# Designing a nanobody against flavodoxin IsiB

The target is flavodoxin IsiB from core chlorophytes.

Target sequence: MSFYQHGLFYSTSTGKTEEVADLIQEKIGSAAPQDIADVDVSSLASYDGLIVGAPTWNTGADSERSGTSWDDVLGNIAGLDLKGKPVAVFGLGDSIGYGEYFCDAMEELYSSFKASGAKMVGHWPADGYQHEDSKALLGDGSFCGLPLDQDNEDDKTEERIEGWVAQLKNEGF

Starting nanobody, numbered sequentially along the chain: DVQLQASGGGSVQAGGSLRLSCVASQNIFDKGSMGWYRQVPGSQRERVALISDRYIRHAGSVEGRFTISRDNAKNSIYLQMNNLKPEDSAVYYCRAKYGGSYWGQGTQVTVSS

Folding the sequences together gives this model.
Amino acid sequence: MSFYQHGLFYSTSTGKTEEVADLIQEKIGSAAPQDIADVDVSSLASYDGLIVGAPTWNTGADSERSGTSWDDVLGNIAGLDLKGKPVAVFGLGDSIGYGEYFCDAMEELYSSFKASGAKMVGHWPADGYQHEDSKALLGDGSFCGLPLDQDNEDDKTEERIEGWVAQLKNEGF
Amino acid sequence: DVQLQASGGGSVQAGGSLRLSCVASQNIFDKGSMGWYRQVPGSQRERVALISDRYIRHAGSVEGRFTISRDNAKNSIYLQMNNLKPEDSAVYYCRAKYGGSYWGQGTQVTVSS
């Protein structure tokens, strides 16, 4: 199955999330990654499916505030009609330095896209991470998307992406 | 507040070369990244190339023809553009991502057939 009509969107403050998005695109064969700050959010509806990602941010304090460029558009995304469209989320986090807030911004993406009617896919097991707490943990104990730790575990990123891409294919992404 | 100054645009015949330069007001690569983007009227800006202390990437449409590079001592990046084609005509912008997003002023590149 070809994924070239699936969109890949990210926000980034220093470029780390952008670099991870390039690697995800190489593994899954999606459309070229785009910085959400540079796009009209209404264009997201034209893709067959979406991968969306956020950088590390120690926000946790305010609801619906990821501290990224996503903050400017999340309300608009929740108002889009993405009913049935598969959406997978990834996020960067620092499991040691910000272990109580590990990948919290990823949850804000998850919730906003879910509110738009999207079919959320790509939940990921919490086993093997060093976090203390995360808003991105679901009630069954899994993450709502793929957590990646470029600060402490960057040597695991490629294998985590490879496993996640295989899972997305099995989930009908 | 990061300031960026781009230069090196101009007019060339197809098959020619140009070298763009962008000077930052401070060191970017201790924590951030820089890149080149281009825009034709009526379209979004598109990423042409990206560089950081750990990463270099070129857009597929320019791979093999364009090369991004940096000179840390001069706080500068460059875009060497070889074998230029009319479809490369655009305003070129440098961008820094350093806790925020900063853009230089555009420099026009025009490639005539």

Every structure and binding effect described here is computed rather than measured.

## 1. R57F

Problem: Is R57F predicted to help or hinder binding?

Solution: It hinders greatly, so the starting design remains the running best. In the binder's CDR2, R57 lies against target D22 and forms a salt bridge with target E26. Phenylalanine offers these acids neither charge nor hydrogen bonds, which may explain why no reliable complex emerges.

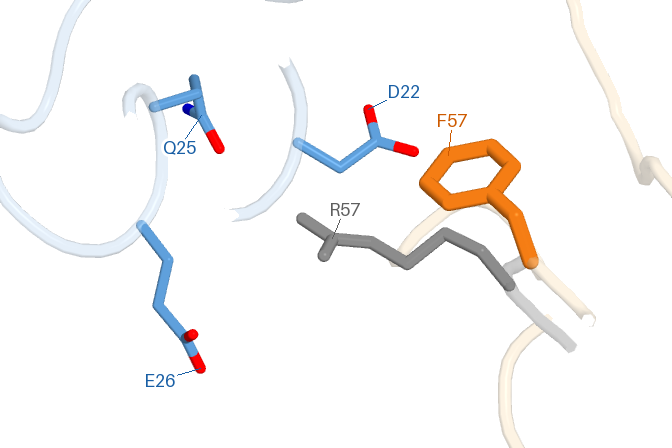
R57F beside target D22, Q25 and E26, with the old side chain gray, the new one orange and target residues blue. These views use one predicted model apiece and draw its polar contacts as dashes; the description keeps to bonds found in a majority of the models.

## 2. R95H + K97H

Problem: Is R95H + K97H a weaker or stronger predicted partner?

Solution: Much weaker, and it is dropped. In CDR3, R95 pairs with target D35 and D38, and K97 with target E18 and D35. Shorter, mostly neutral histidines probably cannot sustain this network. The binding mode becomes uncertain, and neither replacement can be blamed alone.

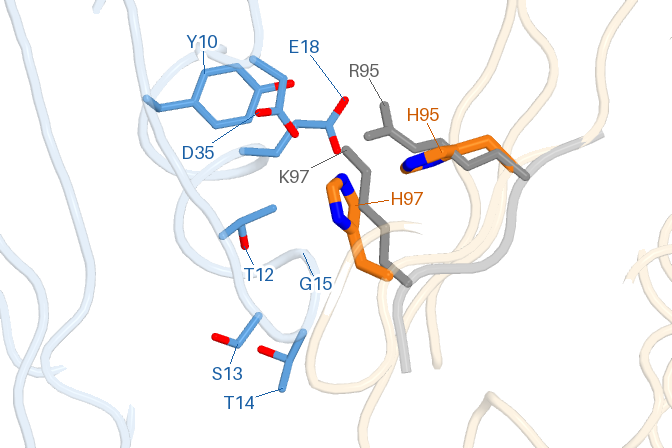
R95H + K97H near target T12, T14, E18 and D35.

## 3. L50I + G99Y

Problem: Does L50I + G99Y impair predicted binding?

Solution: No, it improves binding and becomes the running best. In CDR2, I50 rests on target E18 as leucine did, though framework R47 stops packing there. In CDR3, Y99 keeps glycine's backbone hydrogen bond to target S13 and adds packing against target T14. That extra contact plausibly helps, but this candidate cannot separate the replacements.

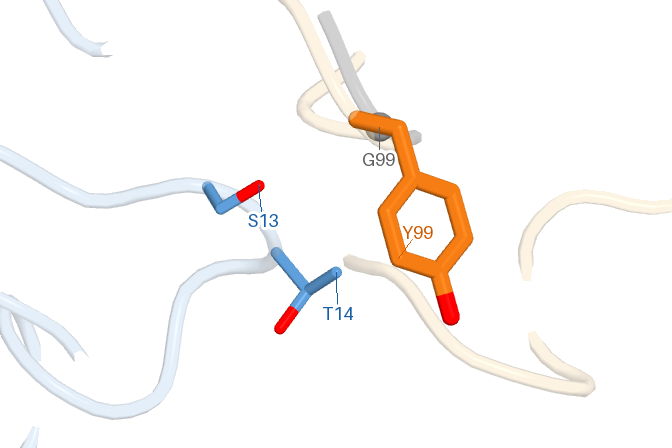
G99Y beside target S13 and T14.

## 4. K31A + I50Y + R57Y + Y98L

Problem: What is the computed verdict on K31A + I50Y + R57Y + Y98L?

Solution: A major hindrance, with no dependable placement, so it is discarded. Binder K31 and Y98 only graze target T14 and S13, respectively. Likelier causes are a bulky tyrosine crowding target E18 from position 50, and another aromatic replacing R57's charge beside target E26.

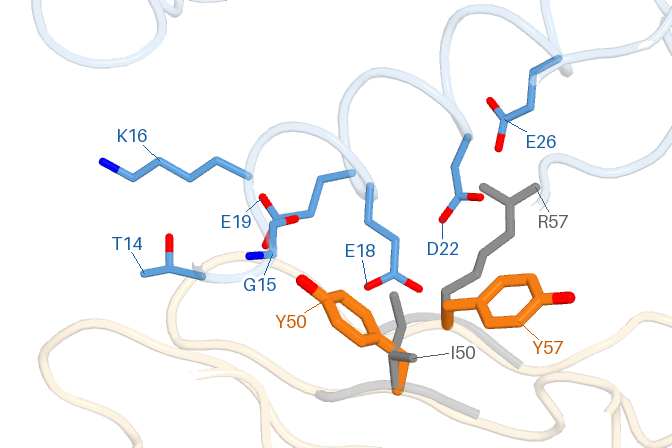
I50Y and R57Y, overlaid on the earlier pose, near target E18, D22 and E26.

## 5. K97Y

Problem: Does K97Y make a weaker or stronger partner in the model?

Solution: Stronger, and it is carried forward. The binder gives up lysine's salt bridges to target E18 and D35, but tyrosine still packs on target T12 and T14 and hydrogen-bonds to D35. Binder R54 also gains packing on target E19, and G100 a backbone bond to target S13. A broad ring with a polar tip seems to suit this site better than a flexible charge.

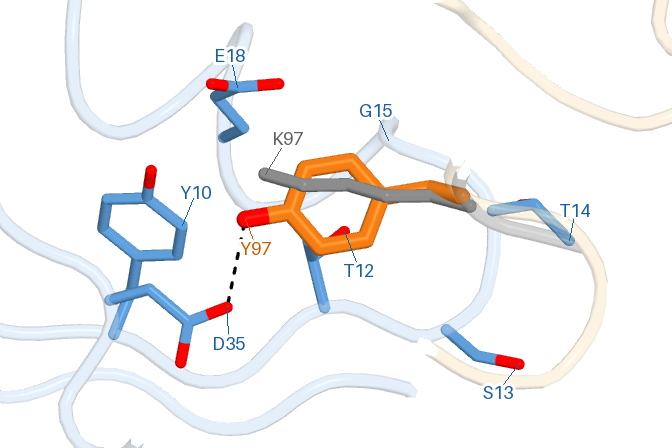
K97Y among target T12, T14, E18 and D35.

## 6. S33L + R57N + Y98T + G100N

Problem: Is S33L + R57N + Y98T + G100N expected to impair binding?

Solution: Yes, severely, and the running best stands. In CDR1, S33 bonds to the backbone of target T14 through its own backbone and its hydroxyl, which leucine lacks. The candidate also alters binder Y98 and G100 beside target S13 and removes R57's salt bridge. No clear complex results, and the cause cannot be singled out.

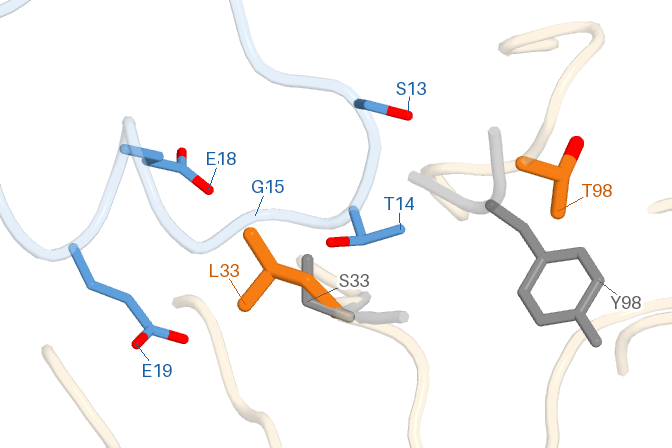
S33L and Y98T, overlaid on the earlier pose, near target S13 and T14.

## 7. S33E + Y97K

Problem: Does S33E + Y97K help or hurt predicted binding?

Solution: It hurts badly, leaves the docking uncertain and is rejected. Restoring binder K97 recreates candidate 3, which docks well, so the further damage points to S33E. Glutamate probably fits poorly where serine meets the backbone of target T14, and brings negative charge toward an acidic surface.

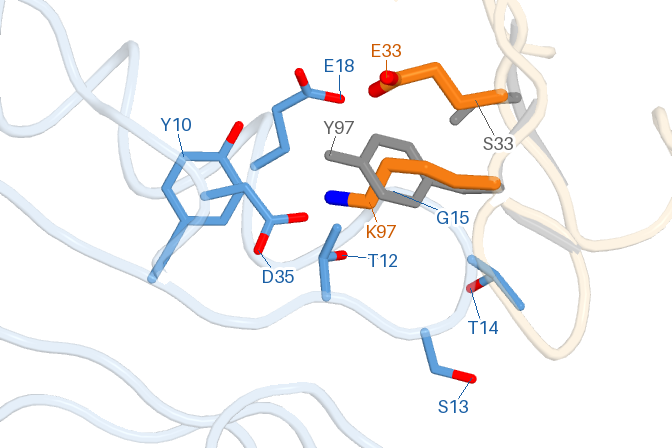
S33E + Y97K, overlaid on the earlier pose, near target T14, E18 and D35.

## 8. S33R + S52E + Y55N + Y99F

Problem: Is S33R + S52E + Y55N + Y99F modelled as a weaker or stronger partner?

Solution: Far weaker, with no convincing fit, so it is set aside. Binder S33 again grows, while S52, which hydrogen-bonds to target E19, becomes an acid likely to repel it. Y55 loses the ring that lies on target E19 and D22, and Y99 loses its hydroxyl. Their separate effects are unknown.

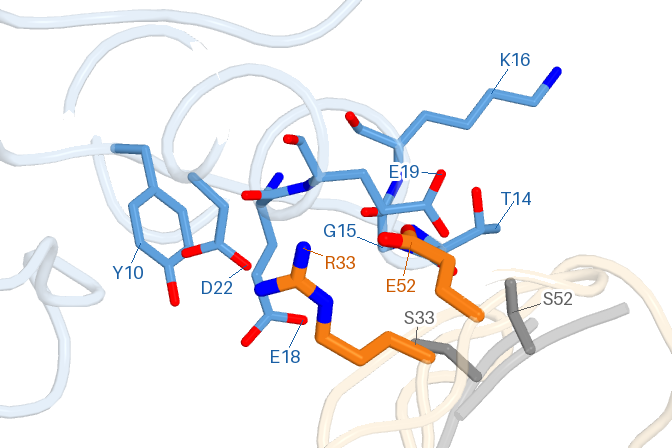
S33R and S52E, overlaid on the earlier pose, near target T14 and E19.

## 9. Y99G + G100R

Problem: Does Y99G + G100R impair computed binding?

Solution: Yes, heavily, and it is not kept. Binder Y99 and G100 both bond to the backbone of target S13. Glycine at 99 removes the ring from target T14, but the starting design docks without it. The loss of a reliable complex may therefore owe more to arginine crowding or reshaping the loop at 100.

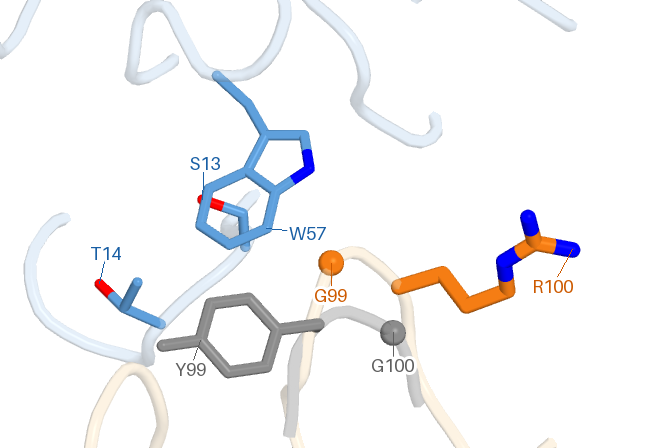
Y99G + G100R near target S13, T14 and W57.

## 10. D30S + I50L + Y55V + R57N

Problem: Is D30S + I50L + Y55V + R57N a predicted help or hindrance?

Solution: A help, and all these replacements enter the running best. Binder N57 hydrogen-bonds to target D22, a role Y55 previously fills, while V55 keeps the packing on target E19. The salt bridge to target E26 disappears, so it is evidently dispensable here.

Binder L50 still rests on target E18, and position 30 makes no lasting contact. Y97 gains packing on target G15, while R54 stops packing on target E19 and approaches the like-charged target K16. These mixed shifts do not reveal which replacement helps.

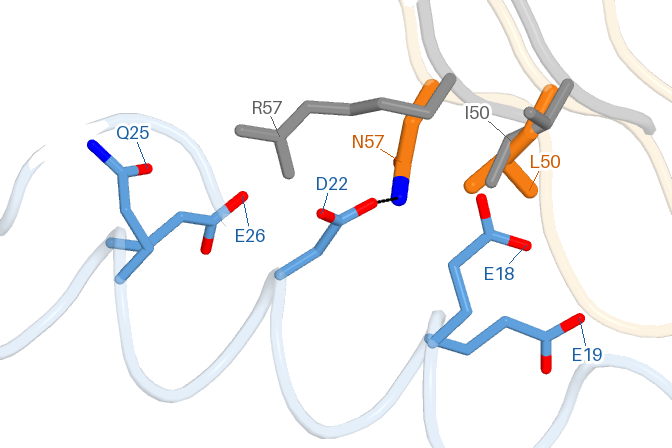
I50L and R57N near target E18, D22 and E26.

## 11. S33T + L50W + R54I + Y99L

Problem: Should we expect a weaker or stronger partner from S33T + L50W + R54I + Y99L?

Solution: A much weaker one, without a trustworthy pose, and it is dropped. The binder loses R54's salt bridge to target E19 and Y99's ring on target T14. Tryptophan may crowd target E18, and threonine adds a branch beside T14. Any of these could contribute.

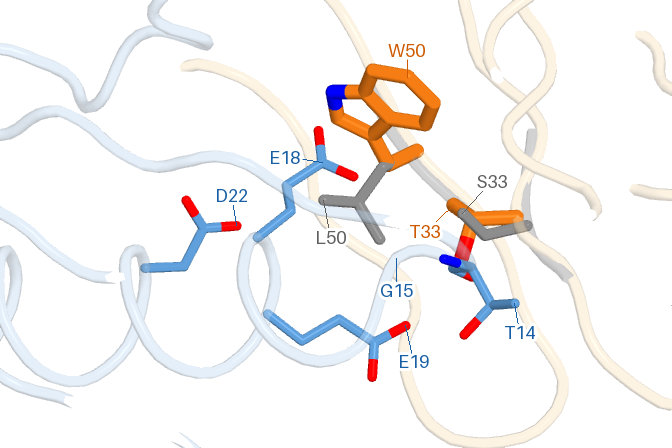
S33T and L50W, overlaid on the earlier pose, near target T14 and E18.

## 12. L50P

Problem: Does L50P impair binding in the prediction?

Solution: Yes, greatly, so leucine stays. Proline only brushes target E18 and D22. Although binder R47 regains packing on E18, R54 loses its salt bridge to target E19 and N57 its hydrogen bond to D22. Proline probably distorts the strand that positions CDR2 against the target's helix.

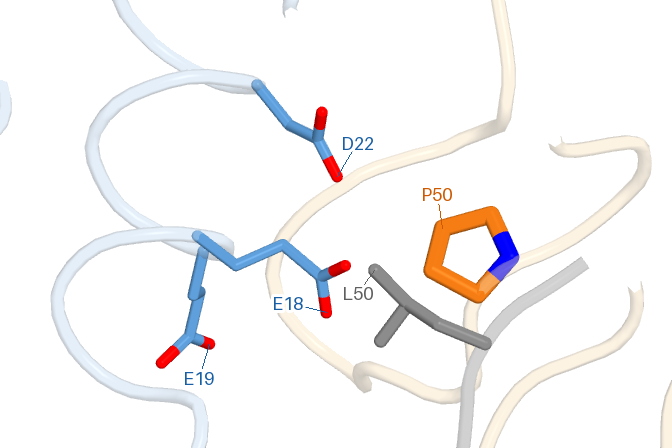
L50P beside target E18, E19 and D22.

## 13. S52K + Y97H

Problem: Is S52K + Y97H computed to help or hinder?

Solution: It hinders sharply, yields no settled complex and is discarded. Lysine complements target E19 in charge but may be too long for binder S52's place. Histidine may not span Y97's contacts, which now cover target T12, T14, G15, E18 and D35. Either could be responsible.

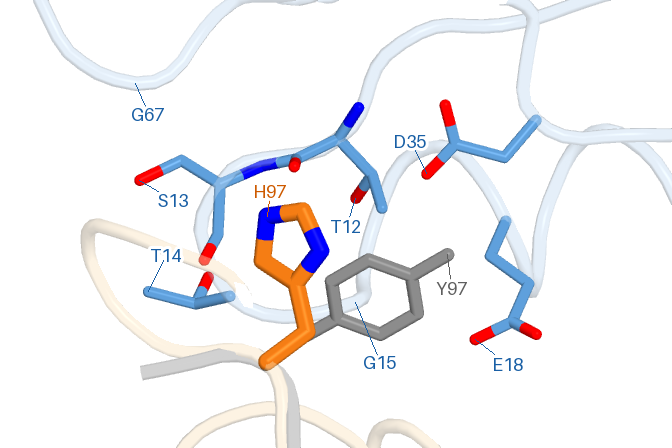
Y97H, overlaid on the earlier pose, near target T12, T14, G15, E18 and D35.

## 14. Y99I

Problem: Is Y99I a weaker or stronger predicted partner?

Solution: Weaker, so tyrosine is retained. Binder I99 keeps the backbone bond to target S13 but no longer packs on target T14. This single replacement suggests that the ring's contact matters, supporting a role for G99Y in candidate 3.

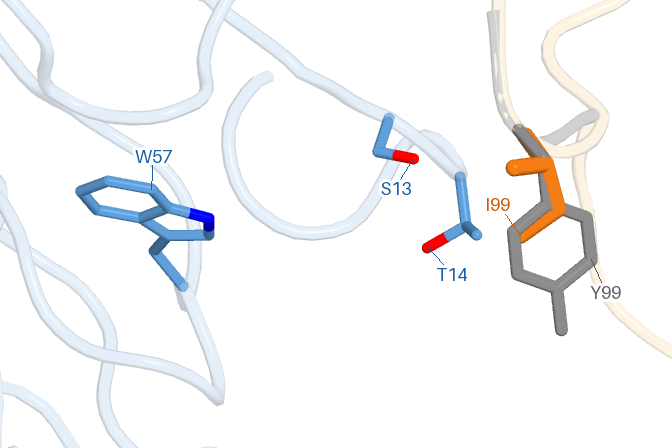
Y99I near target S13, T14 and W57.

## 15. G32R + S52G + R54S + G100R

Problem: Does G32R + S52G + R54S + G100R impair modelled binding?

Solution: Yes, drastically, and the running best is unchanged. The binder loses the S52 hydroxyl and R54 charge that hold target E19, while arginines replace glycines beside target T14 and S13. Lost bonds and added bulk could both explain the uncertain docking.

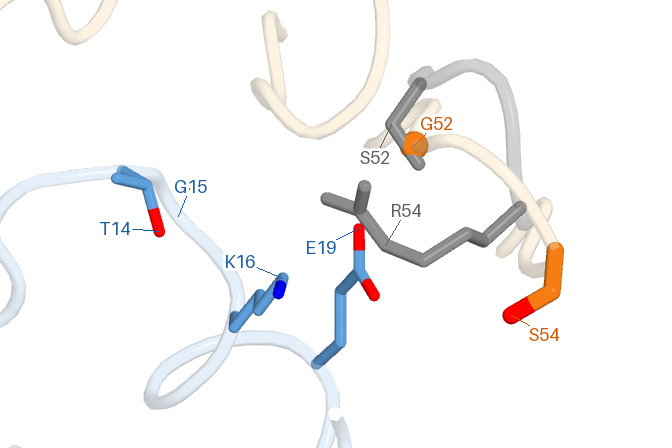
S52G and R54S near target K16 and E19.

## 16. G32D + L50P + R95Y + Y97P

Problem: What is the predicted verdict on G32D + L50P + R95Y + Y97P?

Solution: A large hindrance, with no credible complex, so it is rejected. L50P is already damaging alone. The binder also loses R95's salt bridges to target D35 and D38 and Y97's broad packing, and gains an acid near target T14.

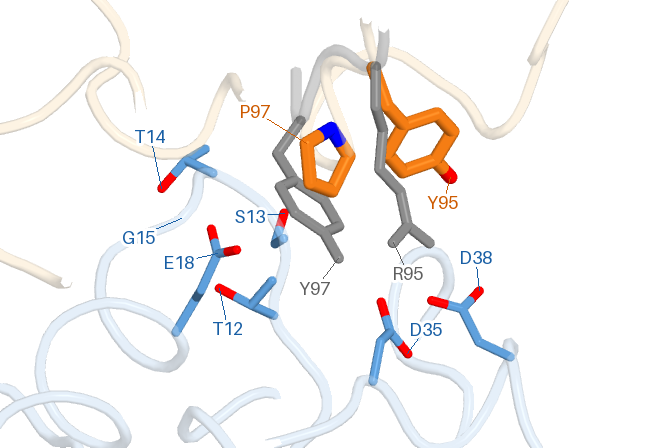
R95Y and Y97P, overlaid on the earlier pose, near target T14, D35 and D38.

## 17. L50I + Y98D

Problem: Is L50I + Y98D expected to be a weaker or stronger partner?

Solution: Far weaker, with its placement unresolved, and it is not adopted. Binder I50 packs on target E18 in earlier running bests, so suspicion falls on Y98D. Y98 bonds to target S13 through its backbone, so that contact alone does not explain the result. Aspartate may unsettle CDR3 or be repelled by the acidic target.

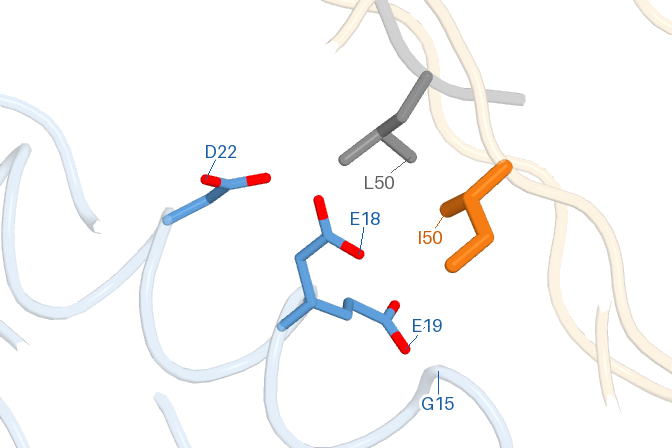
L50I near target E18, E19 and D22.

## What this target wants from a binder

Candidate 10 is the best overall, with a confidently modelled interface and far better predicted binding than the start. It carries D30S + Y55V + R57N + K97Y + G99Y.

Final sequence: DVQLQASGGGSVQAGGSLRLSCVASQNIFSKGSMGWYRQVPGSQRERVALISDRVINHAGSVEGRFTISRDNAKNSIYLQMNNLKPEDSAVYYCRAYYYGSYWGQGTQVTVSS

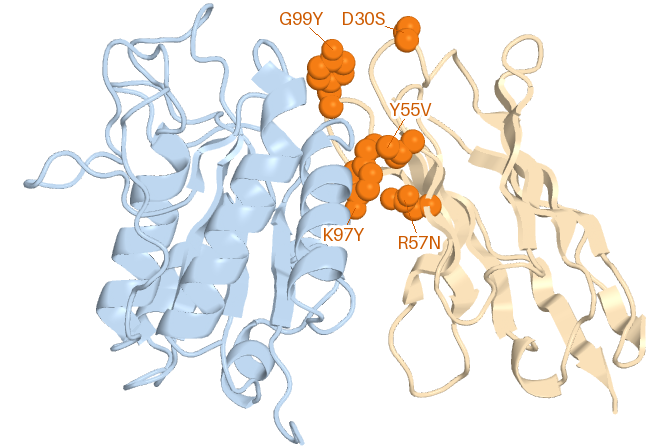
The final complex, with the target pale blue, the binder pale orange and side chains that differ from the start as orange spheres.

At the target's T12–G15 loop, the predictions favor tyrosines at binder 97 and 99, the best-supported side-chain choices, with Y97 also reaching target D35. Small S33 bonds to target T14, and the backbone of binder 98–100 holds target S13.

Along the target's acidic helix, they favor leucine or isoleucine at binder 50 against E18, and S52, R54 and V55 around E19. Polar N57 meets target D22. Binder R47 pairs with target E18 and D22, and R95 with target D35 and D38, while Q44 bonds to target Q34 and D38. Support for these choices comes largely from contacts and combined replacements.

The predictions disfavor proline at binder 50, phenylalanine at 57, isoleucine at 99 and glutamate at 33. More tentatively, they argue against enlarging binder 33, 50, 52 or 100, or placing an acid at 98. Positive charge alone is no guarantee on this acidic surface, where a neutral side chain that packs and hydrogen-bonds well can outperform a salt bridge.